The target is the retrovirus-related pol polyprotein from transposon gypsy of Plakobranchus ocellatus, possibly a single domain of it.

Target sequence: MTLNYFNTEKATTIEVDSSLVGMGASLIQEGRPIAFASKFMTETESRYANIKRELLAVVFALERFHTYVYGKHVTIFSDHKPLENIQYKNLAKAPPRLQRLLLRIQPYNSKQTWKRHDLC

Starting minibinder: MDEFAELLREIRRGSPKAMFDIAEALNYVLERGDARAVVELYRILDEYERENPDEDAVLRSAMRVLEIYAANYPEFRRAFRRARRRRR

Here is the predicted structure of the unmutated complex.
């Protein structure tokens, strides 16, 4: 069974999540999980506001899955609704506390969207 | 020497590095597509969640991935749902 092989021609999504202690990211194609990654939050990162921690998780996922997603469109789902409102035409107009993270996202052709959690 | 069994044992111990063991075990499952490993890992994570009440994004993410995986493989779906219901 080799159903989890990455296919460069298929639509690609990433799901991210964060907490005070860590962050998780999954790479998904057509509802099939391909890869998973995790990382500890540093003490400094654990003290970030919720939106900044979720944005950090987006940065983490893109950088960890770089070889899969660089140069192609990827949709990133998170379970933090305010994140989908953080779309800036101009990086210079973004809040200063978020600019460094947004700069690390800029190399990727990505779109952040809110993950629906009512699918229980 | 079963690498997967070692990872599961480390997760059950609840060490501070458990989130890396969880990720490694999950990638093992995704790579091999072994239904028994999927169910076994889910049971272990369920036990871990009960014993570690703090919010844990890695655990939430890993369990969600296993749920998505099981949904794509009907032959494993019933066993996975039965294990989940026993949490009640």
């Amino acid at each position: 069974m080799t159903l989890n092989y990455f296919n460069t021609e298929k639509a690609t999504t990433i799901e991210v999540d964060s907490s005070l202690v860590g962050m998780g990211a999954s790479l998904i194609q057509e509802g099939r999980p391909i890869a998973f990654a995790s990382k500890f939050m540093t003490e400094t990162e654990s003290r970030y506001a919720n939106i900044k921690r979720e944005l950090l998780a987006v940065v983490f996922a893109l950088e960890r899955f770089h070889t899969y997603v660089y140069g192609k469109h990827v949709t990133i789902f998170s379970d933090h609704k305010p994140l989908e409102n953080i779309q800036y035409k101009n990086l210079a107009k973004a809040p200063p506390r978020l600019q460094r993270l947004l700069l690390r996202i800029q190399p990727y052709n990505s779109k952040q969207t809110w993950k629906r959690h009512d699918l229980c | 020497m079963d690498e997967f069994a070692e990872l599961l044992r480390e997760i059950r111990r609840g060490s501070p590095k458990a989130m890396f063991d969880i990720a490694e075990a999950l990638n093992y499952v995704l790579e091999r597509g072994d239904a028994r490993a999927v169910v076994e890992l889910y049971r272990i994570l369920d036990e871990y969640e009960r014993e570690n009440p703090d919010e844990d994004a890695v655990l939430r993410s890993a369990m969600r991935v296993l749920e998505i995986y099981a949904a794509n493989y009907p032959e494993f779906r019933r066993a996975f749902r039965r294990a989940r219901r026993r949490r009640r």

All structures and binding effects described here come from computation, not experiment.

## Mutant 1: positions 23, 64 and 69

The binder's edits are A to V at position 23, R to Y at 64 and Y to R at 69. In the parent, A23 rests on target F36, R64 forms a salt bridge with target E15 near the like-charged K115, and Y69 lies against target P33.

The mutant ranks far lower, with no reliable placement on the target. Losing a charge pair, replacing a ring on proline and crowding F36 could each contribute.

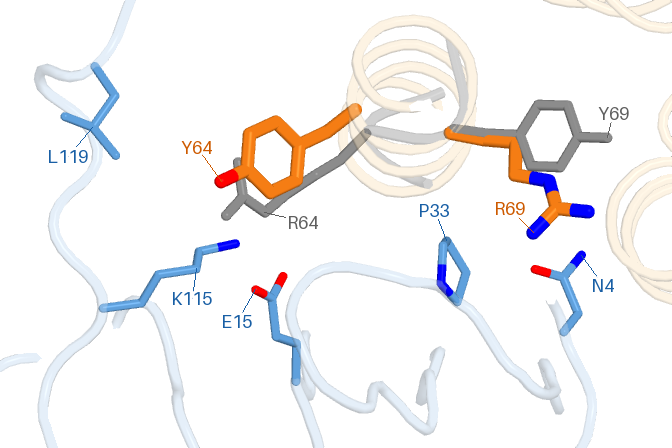
R to Y at 64 and Y to R at 69, overlaid on the parent's pose near target E15, P33 and K115, with old side chains gray, new ones orange and target residues blue. Only one of the repeated predictions is pictured each time, with dashes for its possible hydrogen bonds; the text goes by what most predictions agree on, which may be fewer bonds.

## Mutant 2: positions 16 and 27

This mutant changes P to A at position 16 and N to H at 27. Loop residue P16 only grazes target F40, while N27, on helix 2, touches target F36 and hydrogen-bonds to its backbone.

Predicted binding is greatly reduced, and the pose becomes uncertain. Backbone hydrogen bonds demand precise geometry, which a histidine ring may not reproduce.

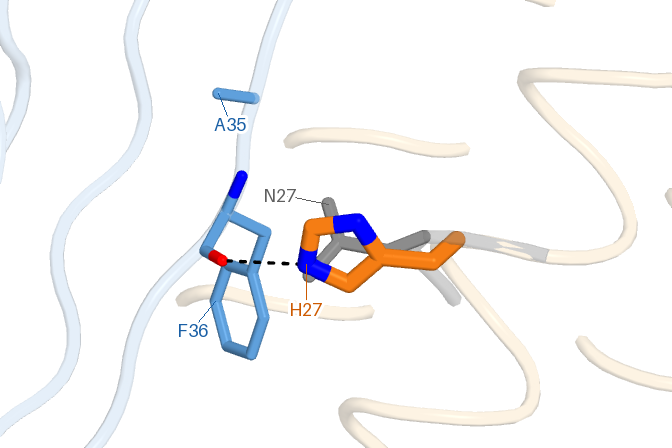
N to H at 27, beside target A35 and F36.

## Mutant 3: positions 19 and 61

The edits are M to L at position 19 and S to Q at 61. M19 contacts target V21, G22 and F40 and makes a backbone hydrogen bond with S38. The binder's S61, on helix 4, sits against target G24 and F36.

The pair is predicted to destabilize the complex severely, leaving no dependable pose. A helix lying against a glycine usually has little clearance, so glutamine may be too long.

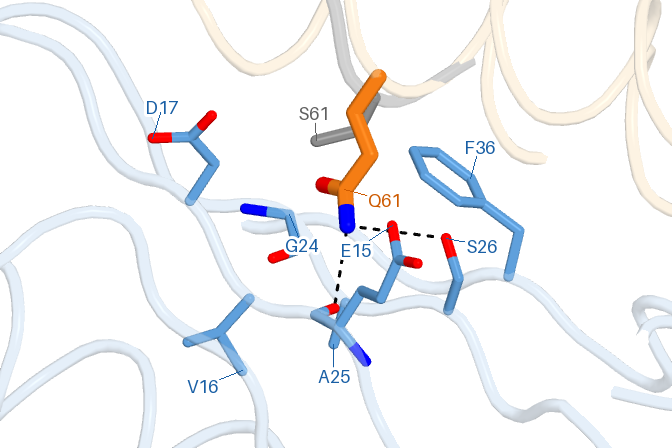
S to Q at 61, near target G24, A25 and F36.

## Mutant 4: positions 60 and 62

Here the binder changes R to Q at position 60 and A to G at 62. R60 forms a salt bridge with target D17 and a hydrogen bond to the backbone of target S18. A62 brushes target F36.

This mutant ranks far below the parent and cannot be placed with confidence. Glutamine has no charge to offer D17, and glycine tends to loosen helices, so either edit could be responsible.

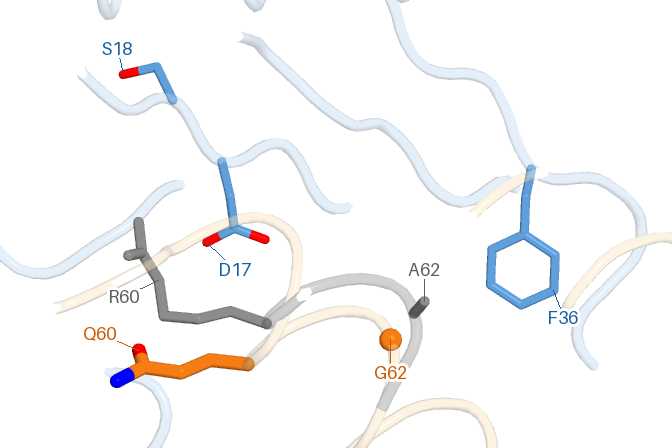
R to Q at 60 and A to G at 62, with target D17, S18 and F36.

## Mutant 5: positions 58 and 61

V to L at position 58 accompanies S to N at 61. Both parent residues touch target F36, with V58 also meeting target S38 and S61 meeting target G24.

Predicted binding is sharply reduced, without a trustworthy pose. Asparagine, like glutamine, may overfill the space at 61, although neither is tested alone.

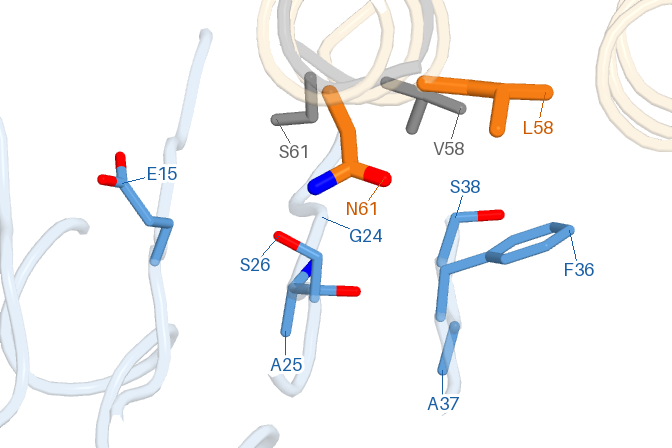
V to L at 58 and S to N at 61, near target G24, F36 and S38.

## Mutant 6: positions 55 and 57

The edits are E to D at position 55 and A to G at 57. E55 skims target S19 and V21. A57 nestles against target D17, S18 and S19, with a backbone hydrogen bond to S19.

The mutant ranks much lower, and its position on the target is unresolved. Glycine can still make backbone bonds, but the missing methyl group and added flexibility may spoil a snug fit.

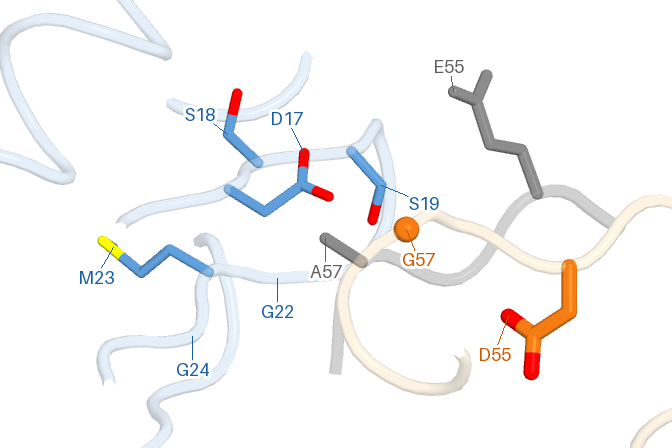
E to D at 55 and A to G at 57, near target D17, S18 and S19.

## Mutant 7: positions 38 and 65

This mutant changes V to A at position 38 and V to A at 65. V38, on helix 3, has no lasting contact with the target, while V65 leans on target P33.

Predicted binding is improved, and this mutant becomes the parent. A38 stays off the interface, and A65 lightly touches target S26 and P33. A smaller side chain may let helix 4 settle more comfortably, and alanine favors helices more than valine does. Neither edit can be credited separately.

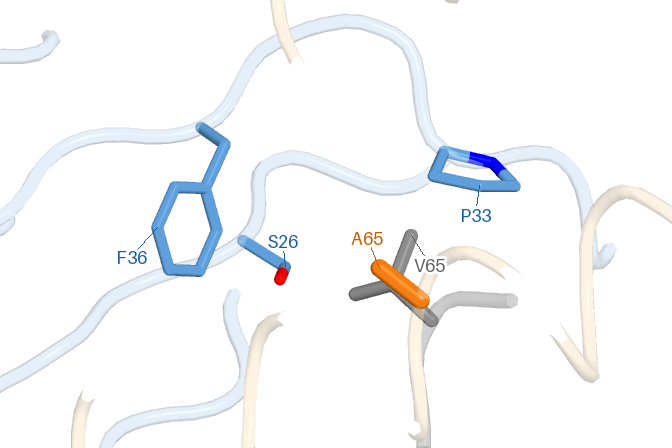
V to A at 65, with target S26, P33 and F36.

## Mutant 8: positions 26, 57 and 64

The edits are L to I at position 26, A to T at 57 and R to N at 64. L26 rests on target F36, and A57 on target D17 to S19. In this parent, R64 pairs with target E15 and also hydrogen-bonds to target H117.

Together they are predicted to destabilize the complex greatly, and no clear pose emerges. Asparagine cannot keep the salt bridge, while isoleucine and threonine branch near the backbone, which can hinder close helical contacts.

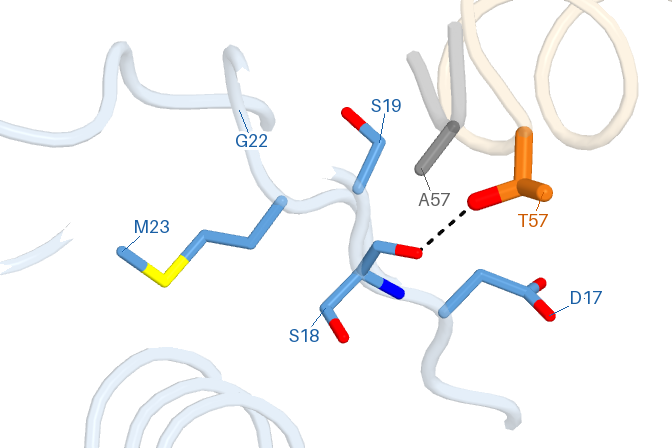
A to T at 57, near target D17, S18 and S19.

## Mutant 9: positions 27 and 57

N to S at position 27 joins A to S at 57. N27 bonds to the backbone of target F36, and A57 fits against target D17 to S19.

Modest as these edits look, the mutant ranks far lower and lacks a credible pose. Serine may be too short to reach the backbone from 27, or its hydroxyl may be poorly accommodated at 57.

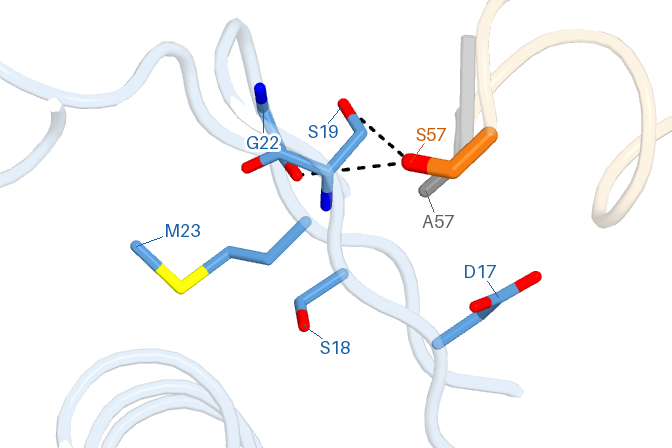
A to S at 57, beside target D17, S18 and S19.

## Mutant 10: positions 31, 57 and 58

The binder changes E to D at position 31, A to L at 57 and V to S at 58. E31 touches target T2, A57 meets target D17 to S19, and V58 contacts target M23, F36 and S38.

Predicted binding is heavily reduced, with no settled placement. Glycine, serine, threonine and leucine at 57 have all accompanied large losses. This suggests a site closely fitted to alanine, though other edits are present every time.

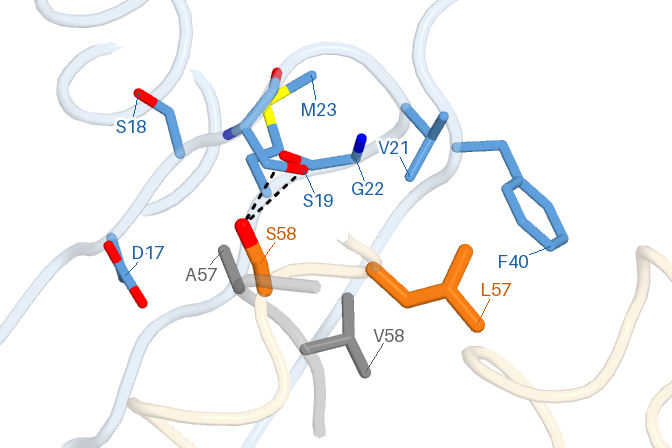
A to L at 57 and V to S at 58, near target D17, S19, G22 and M23.

## Mutant 11: positions 16, 30 and 58

The edits are P to L at position 16, L to Y at 30 and V to I at 58. P16 grazes target F40, L30 covers target P33 and A35, and V58 meets target M23, F36 and S38.

The mutant ranks lower. L16 now lies against F40 and Y30 adds target I34, but I58 trades M23 and F36 for target G22. Elsewhere, binder M19 leaves target K39, N27 loses its packing with F36, and Y73 loses a hydrogen bond to target R32. The added bulk may displace the binder enough to outweigh the new contacts.

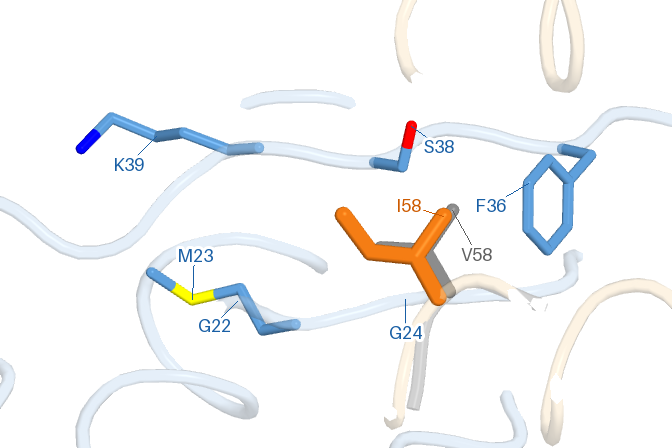
V to I at 58, with target G22, M23, F36 and S38.

## Mutant 12: positions 20 and 55

F to Y at position 20 comes with E to K at 55. F20 lies against target F40, and E55 skims target S19 and V21.

These edits are predicted to destabilize the complex. Y20 still meets F40, and K55 brushes only V21. Such small contact changes do not explain the loss.

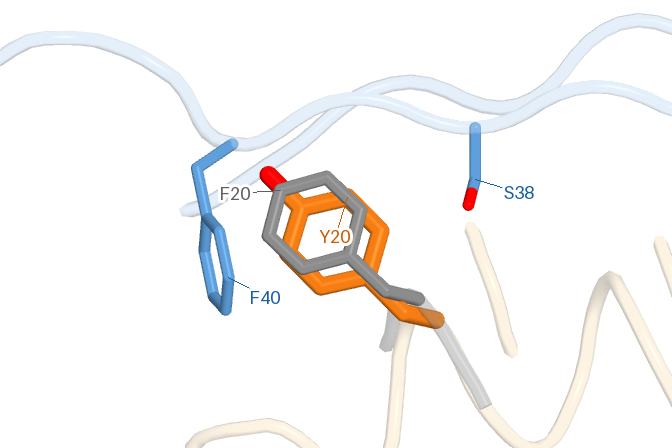
F to Y at 20, near target S38 and F40.

## Mutant 13: positions 2, 58 and 68

The edits are D to S at position 2, V to R at 58 and I to L at 68. D2 makes no persistent target contact, V58 touches target M23, F36 and S38, and I68 touches target P33.

The combination is predicted to stabilize the complex and becomes the parent. S2 remains off the interface, and L68 keeps P33. R58 stretches across target G22, S38, K39 and F40, while binder M19 gives up its contacts with K39 and F40 and its bond to S38. Arginine's long, flexible chain may cover this surface better than shorter residues do, but its contribution is not isolated.

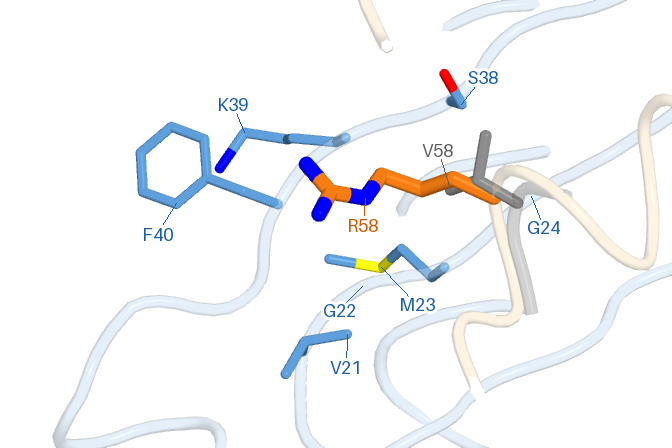
V to R at 58, with target G22, S38, K39 and F40.

## Mutant 14: positions 60, 72 and 73

This mutant changes R to H at position 60, N to D at 72 and Y to S at 73. R60 bonds to target D17 and S18. N72 hydrogen-bonds to the backbone of target G31 and touches target R32, while Y73 has no stable contact in this parent.

It ranks far lower. H60 only brushes D17, and neither D72 nor S73 engages the target, though binder E31 gains contact with target T2. The lost polar bonds probably matter: histidine is shorter than arginine and mostly neutral, and aspartate lacks asparagine's hydrogen-bond donor.

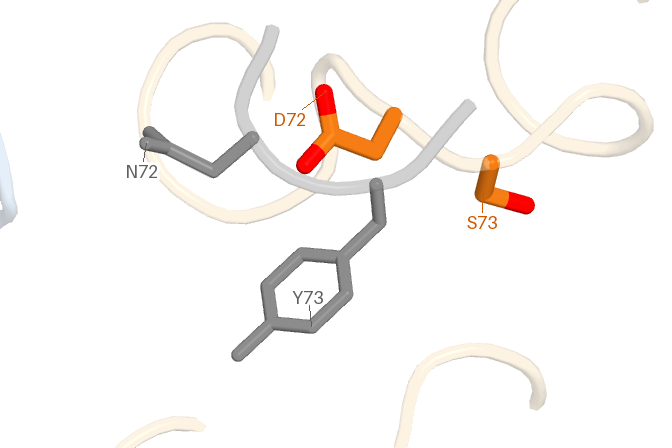
N to D at 72 and Y to S at 73, with the parent overlaid on the mutant's pose and no target residue near enough to draw.

## Mutant 15: positions 27, 32 and 62

The edits are N to D at position 27, R to E at 32 and A to V at 62. N27 bonds to the backbone of target F36, binder R32 grazes target N4, and A62 now rests on F36.

Predicted binding is drastically reduced, and the placement is unreliable. Like histidine and serine, aspartate may fail to reproduce asparagine's backbone bond. Valine could also crowd F36.

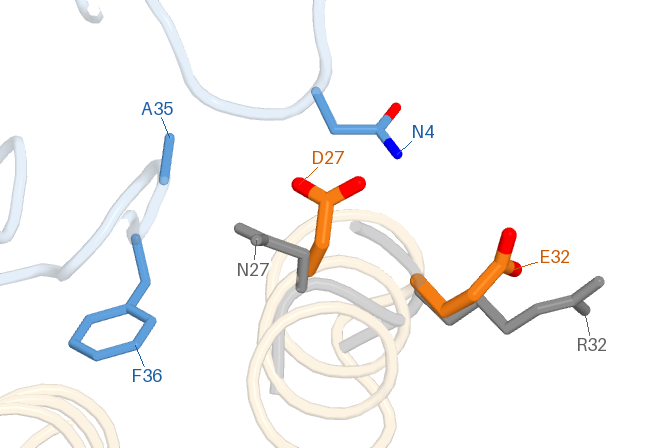
N to D at 27 and R to E at 32, overlaid on the parent's pose near target N4, A35 and F36.

## Mutant 16: positions 31 and 53

E to R at position 31 is paired with P to R at 53. E31 makes a backbone hydrogen bond with target N4, while P53 has no regular target partner.

Predicted binding is essentially unchanged, so the parent stays. R31 just brushes target T2, R53 finds no partner, and binder R58 gains target M23. Tolerance of a charge reversal suggests that 31 is peripheral.

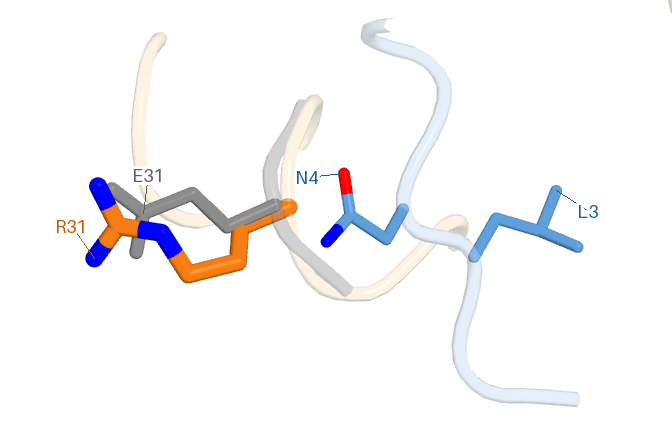
E to R at 31, near target L3 and N4.

## Mutant 17: positions 20 and 81

The edits are F to H at position 20 and R to E at 81, on helix 5. In this parent, neither residue touches the target consistently.

The mutant ranks higher and becomes the parent. H20 and E81 also stay off the interface, so contacts do not explain the gain. An indirect effect on the binder's fold or charge is possible.

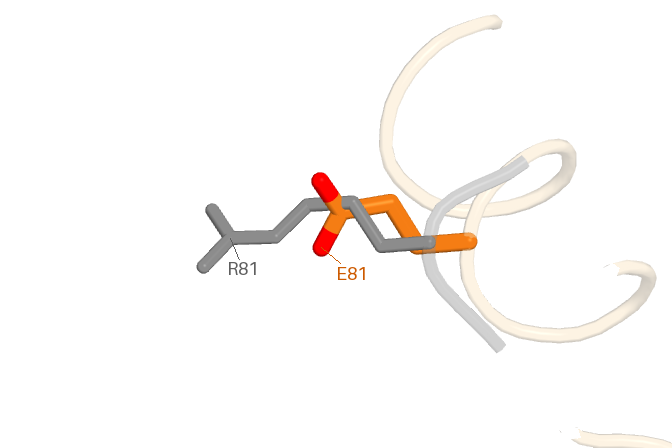
R to E at 81, with no target residue near enough to draw.

## Mutant 18: positions 30 and 55

The binder changes L to Y at position 30 and E to N at 55. L30 covers target P33, I34 and A35, and E55 skims target S19 and V21.

Predicted binding is reduced. Y30 meets the same residues as leucine, and N55 gains a backbone hydrogen bond with S19. Both mutants carrying Y30 rank lower, hinting that this nonpolar patch suits leucine better than a large, hydroxyl-bearing ring.

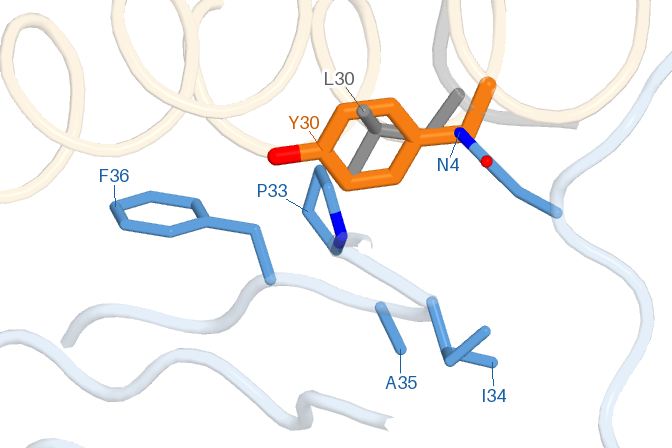
L to Y at 30, beside target P33, I34 and A35.

## What the target wants

Mutant 17 is the best design, ranking far higher than the start, with a confidently predicted interface. It carries S2, H20, A38, R58, A65, L68 and E81.

Final sequence: MSEFAELLREIRRGSPKAMHDIAEALNYVLERGDARAAVELYRILDEYERENPDEDARLRSAMRALELYAANYPEFRRAFERARRRRR

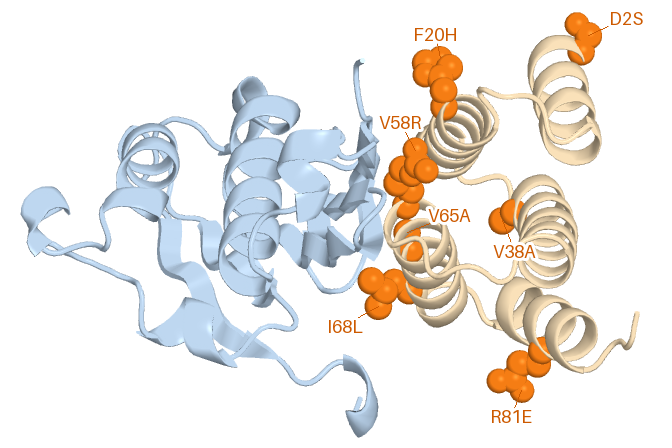
The final complex, with the target pale blue, the binder pale orange and side chains that differ from the start as orange spheres.

Because edits always come in groups, individual preferences remain inferences. The predictions favor helices 2 and 4 lying close against the target's strands. Binder A23, L26, S61 and A62 surround target F36, with the small residues apparently needing to stay small. Nonpolar side chains from L30, L68 and Y69 cover target P33, with room-saving alanine nearby at 65. Alanine is favored at 57, against target D17 to S19, and a long arginine at 58, reaching target S38 to F40.

The predictions also favor keeping the polar anchors: positive R60 and R64 opposite target D17 and E15, and the amides of N27 and N72 bonded to the backbone at target F36 and G31. They argue against shortening or neutralizing those arginines, exchanging those amides for acids, replacing A57, enlarging S61, placing tyrosine at 30 or introducing glycine into helix 4.